# Minibinder variants against a DUF4097 family protein

The target is a DUF4097 family beta strand repeat-containing protein from uncultured Acetatifactor sp.

Target sequence: MVRVFGVEKLGNLTIKTTTGAIEITGTNAANYQLSTMGGNISLRGIASDTGISAETHNGNIDCLCVGDERDYLADYHTQSGYVDVPPMSCYQGKKPLRLRTMTGGISLRFMSQAG

Starting binder, the first parent: QHFLEPDDDIEITMTLKPNTSVESLPIPVPDEGENGEPEFLPENIEYEEKNGVQTIRFRYKGKSPKVIQIKLKTKELPQ

The two are predicted to dock like this:
Amino acid sequence: MVRVFGVEKLGNLTIKTTTGAIEITGTNAANYQLSTMGGNISLRGIASDTGISAETHNGNIDCLCVGDERDYLADYHTQSGYVDVPPMSCYQGKKPLRLRTMTGGISLRFMSQAG
Amino acid sequence: QHFLEPDDDIEITMTLKPNTSVESLPIPVPDEGENGEPEFLPENIEYEEKNGVQTIRFRYKGKSPKVIQIKLKTKELPQ
């Protein structure tokens, strides 16, 4: 497993593994490019300026994003697995949010900073 | 012990925002309670600055470690 915890002031964060899972918690980067083949991808409490791409082949993708869901343009796909995402297709978001797997589920949630 | 531990091919690339300094390079932390975890050599981590962009890259190919934890502390420079 590759774990990134509490890292700030990143431009691009790119993580590629073959079998290892990817876990990112409490991190602030402009852009995320995450891929594995046989691992889960977990993003918890992350913020992005320009977008997020997470791709696996055999694994789940779980994303808890900090921010306004209306800022994102969601592009999710699984061949065989659950999809548990909010209805985002009507928003004109400028930040791509790509979550893709083949065998596995996709879960997406947003945490608002403003109450 | 694990008899069927897979290999892995790991690449981590981080760029920094402008006016940012790094307090320490990321160091992989082995899984607690395990002996014989892979050691990472200095050449597994590269630092490069090109066209004003700071890049930190970690590369590893071999027996899959249980956990690699990346810690990177940054500071915004006043300017």
């Amino acid at each position: 497993m590759v774990r990134v915890f509490g890292v700030e002031k990143l431009g691009n964060l790119t993580i590629k593994t073959t079998t290892g899972a990817i876990e990112i918690t409490g991190t602030n980067a402009a852009n995320y490019q995450l891929s594995t083949m046989g691992g889960n991808i977990s993003l918890r409490g992350i913020a992005s300026d320009t977008g997020i791409s997470a791709e696996t082949h055999n694994g789940n993708i779980d994303c808890l994003c900090v921010g306004d869901e209306r800022d994102y343009l969601a592009d999710y796909h699984t061949q065989s697995g659950y999809v548990d995402v909010p209805p985002m297709s009507c928003y004109q978001g400028k930040k791509p949010l790509r979550l893709r797997t083949m065998t596995g589920g996709i879960s997406l949630r947003f945490m608002s900073q403003a109450g | 012990q694990h008899f069927l531990e897979p290999d892995d091919d790991i690449e981590i690339t981080m760029t920094l925002k402008p006016n940012t300094s790094v307090e320490s390079l990321p160091i992989p932390v082995p899984d607690e309670g395990e002996n014989g975890e892979p050691e990472f050599l200095p050449e597994n981590i590269e630092y490069e600055e090109k066209n004003g962009v700071q890049t930190i890259r970690f590369r590893y190919k071999g027996k899959s470690p249980k956990v690699i934890q990346i810690k990177l502390k940054t500071k915004e420079l006043p300017q």

Every structure and every effect on binding given here comes from computation; none has been measured.

## 1. Asp8Gln, Ile68Pro

Asp8 sits on the binder's first strand. Its side chain hydrogen-bonds to the backbone of target Thr18, Thr19 and Gly20, and to Thr19 itself. Ile68, on the sixth strand, pairs through its backbone with target Met1 and Arg3.

Now, when it comes to Asp8Gln with Ile68Pro, binding to the target is predicted to get worse, and the parent stays. Gln8 makes only faint contact with Thr18 and Thr19. Pro68 keeps the pairing with Arg3 but loses the one with Met1, and neighboring Lys66 loses its own pairing with Met1. A likely contributor is that proline has no backbone N-H to offer a partner strand.

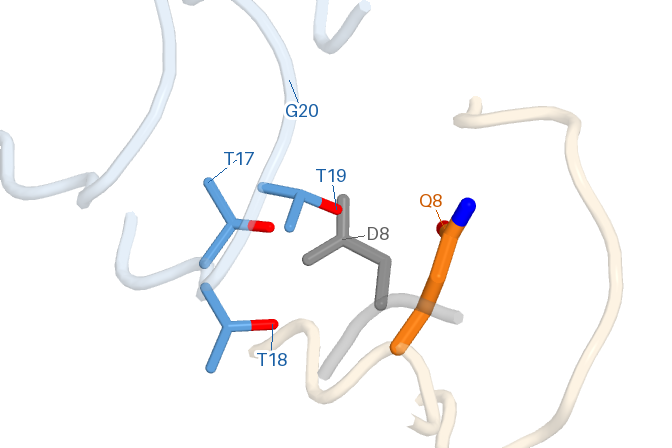
Close-up of Asp8Gln with target residues Thr17, Thr18, Thr19 and Gly20; the old side chain is gray, the new one orange and the target blue. Throughout, dashed lines are the polar contacts of just the one model drawn; the text goes by what most predictions agree on, which may be fewer bonds.

## 2. Asp8Pro, Glu11Gln, Lys66Arg, Glu76Asp

This variant returns to Asp8 and its hydrogen bonds to target Thr18, Thr19 and Gly20. Glu11 and Lys66 touch the target through their backbones, pairing with Lys16 and Met1 respectively. Glu76, on the binder's seventh strand, forms a salt bridge with target Lys9.

With these four substitutions, the binder likely ranks below the parent, which is kept. Pro8 is left with a slight contact to Thr18. The other three positions hold their contacts: Gln11 and Arg66 pair as before, and Asp76 keeps the salt bridge. The probable weak point is position 8, where proline's side chain cannot hydrogen-bond at all.

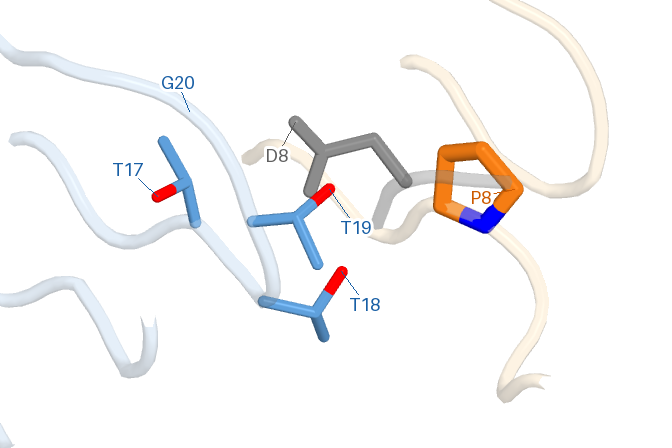
Close-up of Asp8Pro with target residues Thr17, Thr18, Thr19 and Gly20.

## 3. Asp8Asn, Lys66Leu

Asparagine is nearly the same size as aspartate but carries no charge. In the parent, Asp8 holds the backbone of target Thr18, Thr19 and Gly20, while Lys66 pairs with Met1 through its backbone.

The variant's grip on the target is predicted to be looser than before, so the parent does not change. Asn8 still hydrogen-bonds to Thr19 and its backbone, but its side chain no longer reaches the backbone of Thr18 or Gly20. Leu66 keeps the pairing with Met1. The loss of charge at position 8 may be what costs those hydrogen bonds, though Lys66Leu could also contribute to the result.

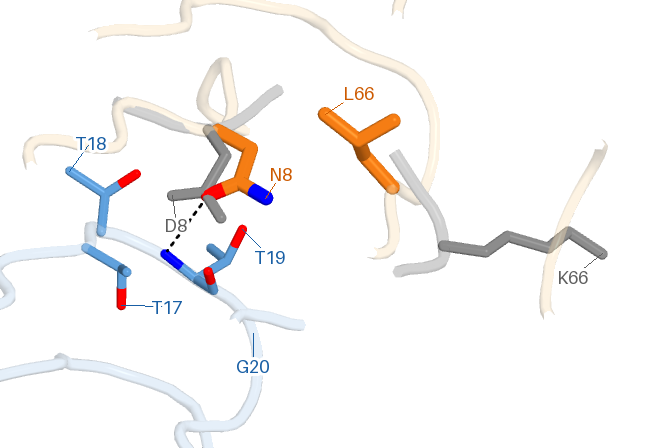
Close-up of Asp8Asn and Lys66Leu with target residues Thr17, Thr18, Thr19 and Gly20.

## 4. Ile10Ser, Glu11Ser, Ile12Val, Thr13Lys

These four neighbors lie in the middle of the binder's first strand. Ile10 rests against target Val2 and Thr17, and Ile12 against Val2 and Ile15. Glu11 and Thr13 pair through their backbones with Lys16 and Thr14.

If all four substitutions are made, the binder is predicted to bind the target far worse, and the parent stands. The model no longer settles on a reliable placement, so no new contacts can be read. Ile10Ser is a plausible culprit, since it puts a small polar group where a greasy one met Val2, but the four changes are not separated.

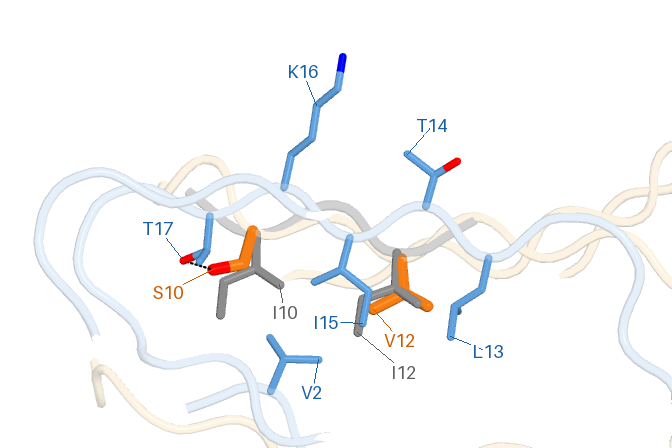
Close-up of Ile12Val and Ile10Ser with target residues Val2, Leu13, Thr14, Ile15, Lys16 and Thr17.

## 5. Ser21Ile, Thr55Ile

Ser21 is on the binder's second strand and Thr55 on its fifth. Neither has a lasting contact with the target.

With both substitutions, the complex is expected to hold about as well as before, and the parent is retained. Ile21 and Ile55 remain out of contact. Elsewhere, the binder's Gln69 now rests against target Arg3, without a visible benefit. Residues this far from the interface would not be expected to matter much to it directly.

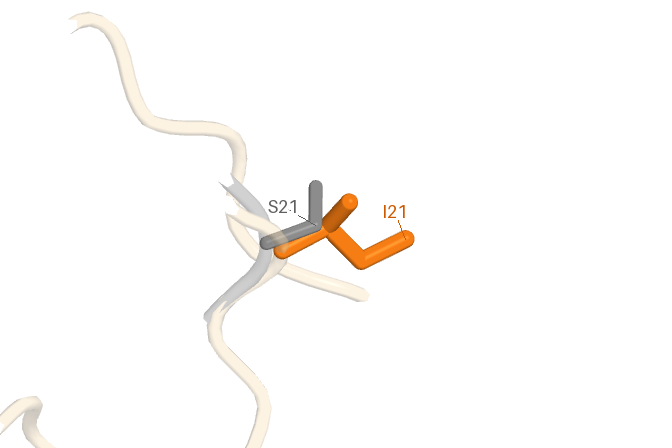
Close-up of Ser21Ile, with no target residue close enough to be drawn.

## 6. His2Asn, Thr15Val, Thr20Tyr, Ile68Leu

Thr15, on the first strand, pairs through its backbone with target Gly11 and Asn12, and its side chain hydrogen-bonds to the backbone of Asn12. Thr20 only grazes Lys9. Ile68 pairs with Met1 and Arg3, and His2 touches nothing on the target.

The predicted effect of this set is favorable for binding, and all four substitutions carry forward into a new parent. Val15 keeps the backbone pairing and trades its side-chain hydrogen bond for packing on Asn12. Tyr20 lies against Lys9, and Leu68 adds contact with Val2. There are losses too: Glu76 gives up its salt bridge with Lys9, and Thr74 its hydrogen bond to Glu8. Broader side-chain contact, such as the tyrosine ring against Lys9, may explain the gain, but no single change can claim it.

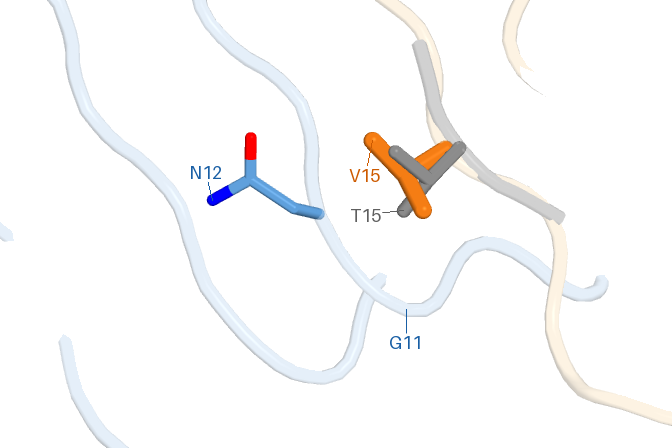
Close-up of Thr15Val with target residues Gly11 and Asn12.

## 7. Glu11Gln, Met14Val, Lys17Asp, Gln69Val

Lys17 follows the binder's first strand. It forms a salt bridge with target Asp49, pairs with the backbone of Lys9, and packs on Lys9 and Leu10. Met14 covers Leu10, Glu11 pairs with Lys16, and Gln69 hydrogen-bonds to Arg3 while resting on Arg3 and Phe5.

Now, when it comes to these four substitutions together, binding to the target is predicted to get far worse; the parent is unchanged. Asp17 still packs on Lys9 and Leu10 but loses both the salt bridge and the backbone pairing. Val69 keeps Phe5 and drops Arg3, while Gln11 and Val14 preserve their contacts. Lys17Asp is the likeliest source of trouble, because it sets a negative charge near the negative Asp49.

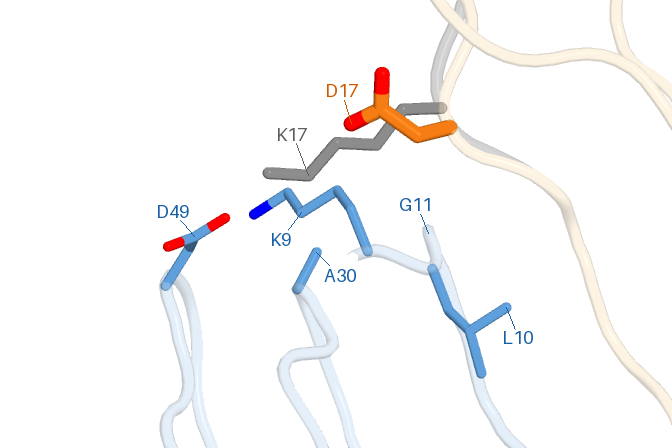
Close-up of Lys17Asp with target residues Lys9, Leu10, Gly11, Ala30 and Asp49.

## 8. Thr13Ile, Ile70Val

Thr13 pairs through its backbone with target Thr14. Ile70, in a loop after the sixth strand, pairs with Arg3 and packs on Val4.

With Thr13Ile and Ile70Val, the binder likely ranks alongside the parent, which remains in place. Ile13 keeps its pairing and adds side-chain contact with Thr14. Val70 does everything Ile70 did. Valine is slightly smaller but just as greasy, which probably suits Val4 well enough.

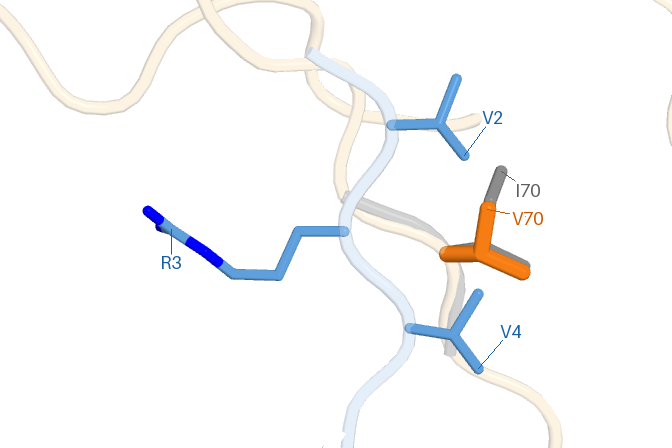
Close-up of Ile70Val with target residues Arg3, Val2 and Val4.

## 9. Gln69Thr, Thr74Ala

Gln69 hydrogen-bonds to target Arg3 and packs on Arg3 and Phe5. Thr74, on the binder's seventh strand, lightly touches Glu8 and Lys9.

The variant's grip on the target is predicted to be no tighter or looser than before, and the parent stays. Thr69 is too short to do the same work and only brushes Arg3. Ala74 now packs on Lys9. Either the Gln69 contacts contribute little, or the change at position 74 makes up for them; the pair does not say which.

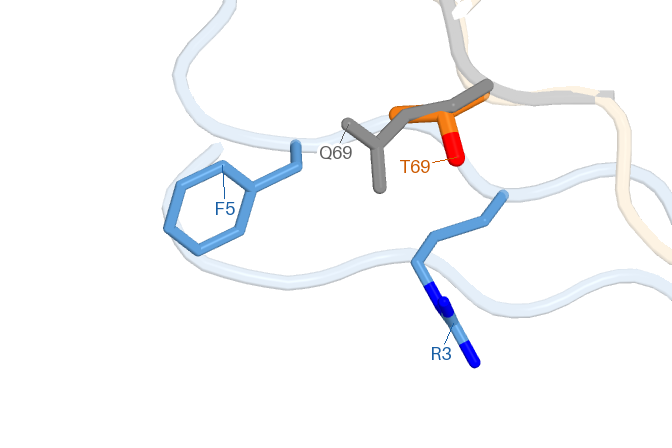
Close-up of Gln69Thr with target residues Arg3 and Phe5.

## 10. Met14Lys, Tyr20Trp, Val67Tyr, Leu72Gln

All four parent residues touch the target through their side chains: Met14 on Leu10, Tyr20 on Lys9, Val67 on Arg3, and Leu72 on Val7.

If these substitutions are made, the binder is expected to bind the target far worse, so none is kept. The model finds no dependable arrangement of the two proteins, and the new contacts are unknown. Met14Lys and Leu72Gln both put polar groups opposite greasy target residues, which is a reasonable suspicion rather than a demonstrated cause.

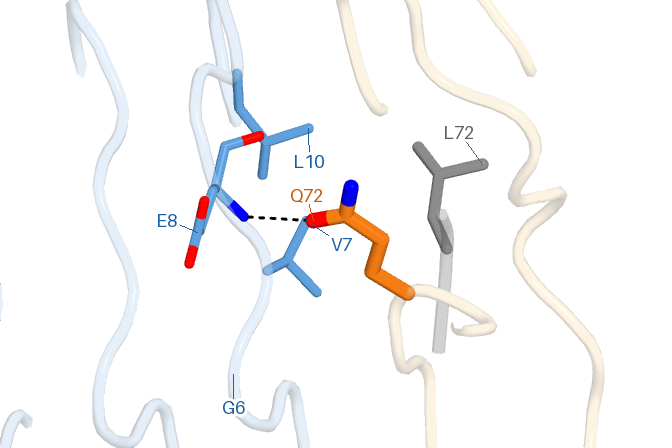
Close-up of Leu72Gln with target residues Gly6, Val7, Glu8 and Leu10.

## 11. Glu11Asp, Val15Ile

Glu11 meets the target only through its backbone, paired with Lys16. Val15 pairs with Gly11 and Asn12 and packs on Asn12.

Even with both substitutions, the complex is predicted to stay as strong as before, and the parent is not replaced. Asp11 and Ile15 reproduce the old contacts exactly. Both swaps preserve the character of the side chain, acidic in one case and greasy in the other, which likely explains the small effect.

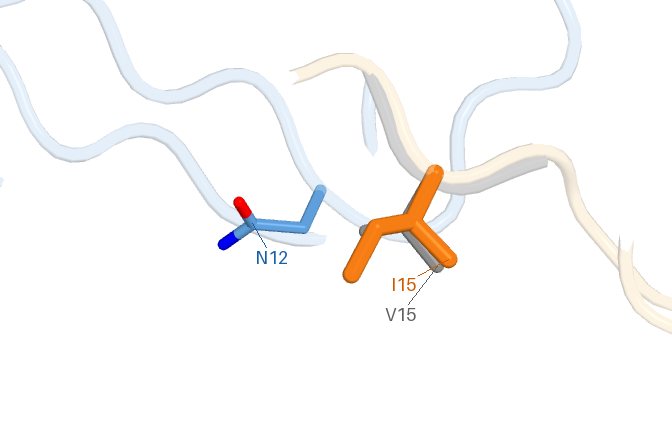
Close-up of Val15Ile with target residue Asn12.

## 12. Thr13Ile, Val15Thr

Thr13 again pairs with target Thr14. Val15, which pairs with Gly11 and Asn12 and packs on Asn12, goes back to the threonine of the starting design.

The predicted effect is neutral for binding, and the parent keeps Val15. Thr15 retains the backbone pairing, and its side chain again hydrogen-bonds to the backbone of Asn12 instead of packing there. The binder's Met14 shifts from Leu10 to Leu13. Packing and hydrogen bonding seem roughly interchangeable at position 15, so Thr15Val may not be what improved the binder in variant 6.

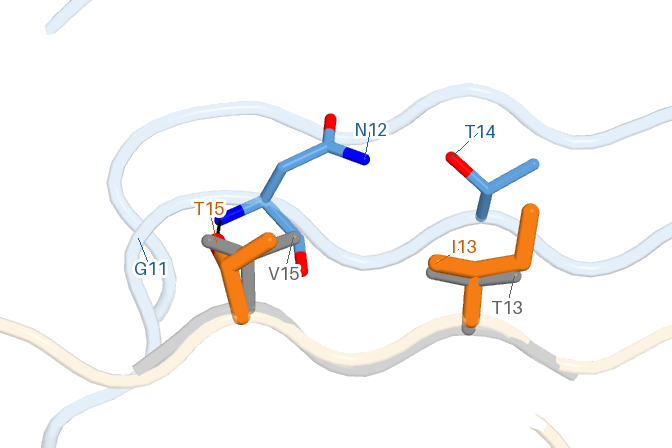
Close-up of Val15Thr and Thr13Ile with target residues Gly11, Asn12 and Thr14.

## 13. Asp8Asn, Leu68Val

Asp8 still holds the backbone of target Thr18, Thr19 and Gly20 in this parent. Leu68 pairs with Met1 and Arg3 and packs on Val2.

Now, when it comes to Asp8Asn with Leu68Val, binding to the target is predicted to get worse, and the parent is kept. Asn8 hydrogen-bonds to the side chains of Thr17 and Thr19 but to none of the three backbone sites. Val68 keeps its pairing and loses Val2. As in variant 3, the neutral side chain appears to be a poorer match for this stretch of backbone, although the shorter Val68 may add to the cost.

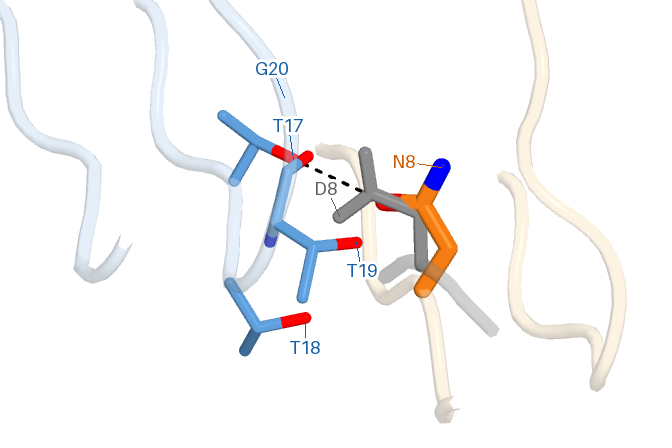
Close-up of Asp8Asn with target residues Thr17, Thr18, Thr19 and Gly20.

## 14. Pro26Glu, Pro30Tyr

Pro26 and Pro30 are on the binder's second and third strands, and neither has a steady contact with the target.

With Pro26Glu and Pro30Tyr, the binder likely ranks above the parent, and both substitutions carry forward into a new one. Glu26 and Tyr30 do not touch the target either. Met14 now packs on Leu13 as well as Leu10, while Pro65 loses its pairing with Met1 and Val67 its packing on Arg3. These mixed shifts do not explain the improvement. Replacing prolines within strands might steady the binder's own fold, but the contacts cannot show that.

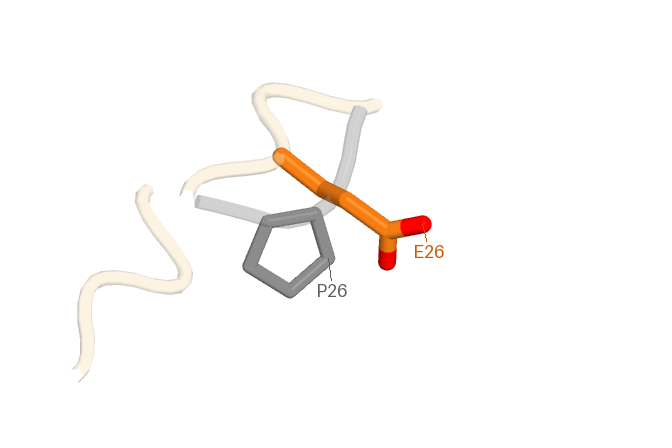
Close-up of Pro26Glu, with no target residue close enough to be drawn.

## 15. Asp9Ser, Ile10Glu, Gln69Lys, Ile70Trp

Asp9 pairs through its backbone with target Thr18. Ile10 packs on Val2 and Thr17, Gln69 on Arg3, and Ile70 on Val4 while pairing with Arg3.

The variant's grip on the target is predicted to be far looser than before, and the parent remains. Most direct contacts survive, and Glu10 even gains a hydrogen bond to the backbone of Met1. Neighboring Asp8, however, loses its hydrogen bonds to the backbone of Thr18 and Thr19. One plausible cost is Ile10Glu, which presses a charged group against greasy Val2; Gln69Lys, which brings a positive charge to Arg3, is not ruled out.

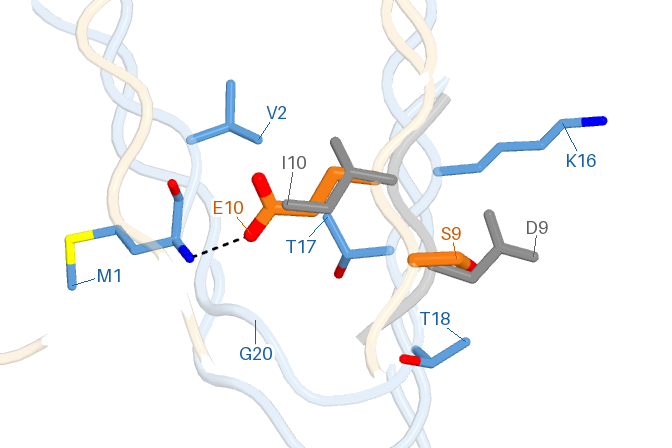
Close-up of Ile10Glu and Asp9Ser with target residues Met1, Val2, Lys16, Thr17, Thr18 and Gly20.

## 16. Asp8Phe, Lys66Glu, Val67Gly, Leu72Phe

Asp8 hydrogen-bonds to the backbone of target Thr18, Thr19 and Gly20 and packs on Thr19. Lys66 pairs with Met1, Val67 lightly touches Met1 and Arg3, and Leu72 packs on Val7.

If these substitutions are made, the binder is predicted to bind the target far worse, and the parent stays. Phe8 packs on Thr19 but makes no hydrogen bonds. Glu66 keeps its pairing, Gly67 only grazes Met1, and Phe72 reaches both Val7 and Leu10. The likely loss is at position 8, where a greasy ring cannot replace a charged hydrogen-bonding group.

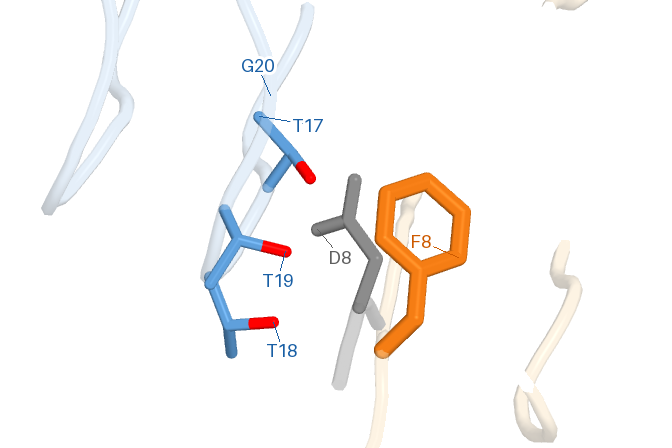
Close-up of Asp8Phe with target residues Thr17, Thr18, Thr19 and Gly20.

## The best design

The best design is the parent set by variant 14. It differs from the starting binder by His2Asn, Thr15Val, Thr20Tyr, Pro26Glu, Pro30Tyr and Ile68Leu, and is predicted to bind far better.

Final binder: QNFLEPDDDIEITMVLKPNYSVESLEIPVYDEGENGEPEFLPENIEYEEKNGVQTIRFRYKGKSPKVLQIKLKTKELPQ

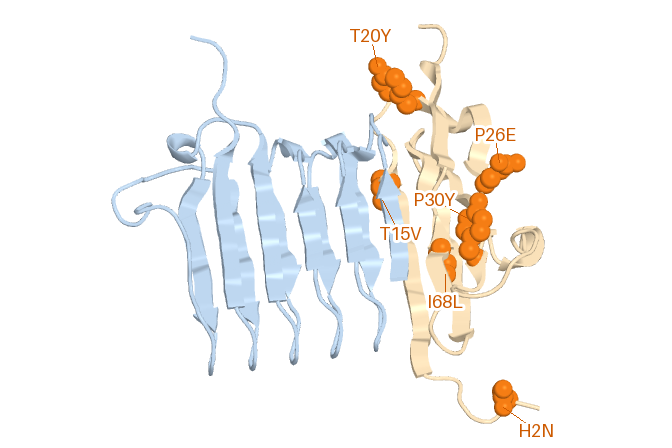
The whole final complex, with the target pale blue, the binder pale orange and the side chains that differ from the start as orange spheres.

## What this target wants from a binder

The predictions favor a binder that lines two strands up against the target's exposed backbone. Residues 9 to 17 of the binder run along target residues 9 to 18, and residues 66 to 70 pair with Met1 and Arg3. Where only the backbone makes contact, as at position 11, the side chain looks fairly free: Asp is tolerated there.

Position 8 favors Asp, whose side chain holds the backbone of Thr18, Thr19 and Gly20. Gln, Pro, Asn and Phe all appear in weaker variants, though always with other changes. Positions 10 and 12 face Val2 and seem to call for greasy side chains; Ser and Glu at position 10 both come with large predicted losses. Met14 and Leu72 cover Leu10, Leu13 and Val7, and are best kept greasy too. Lys17 suits Asp49, and an acid there is best avoided.

Other positions are more forgiving. Thr or Ile works at 13, Val, Ile or Thr at 15, and Ile or Val at 70. Leu68 adds contact with Val2, while proline there risks the strand pairing. Tyr20 gives Lys9 an aromatic surface, but its own share of the gain is unknown. Finally, positions away from the interface deserve attention: changing Pro26 and Pro30 is predicted to help, for reasons the contacts do not reveal.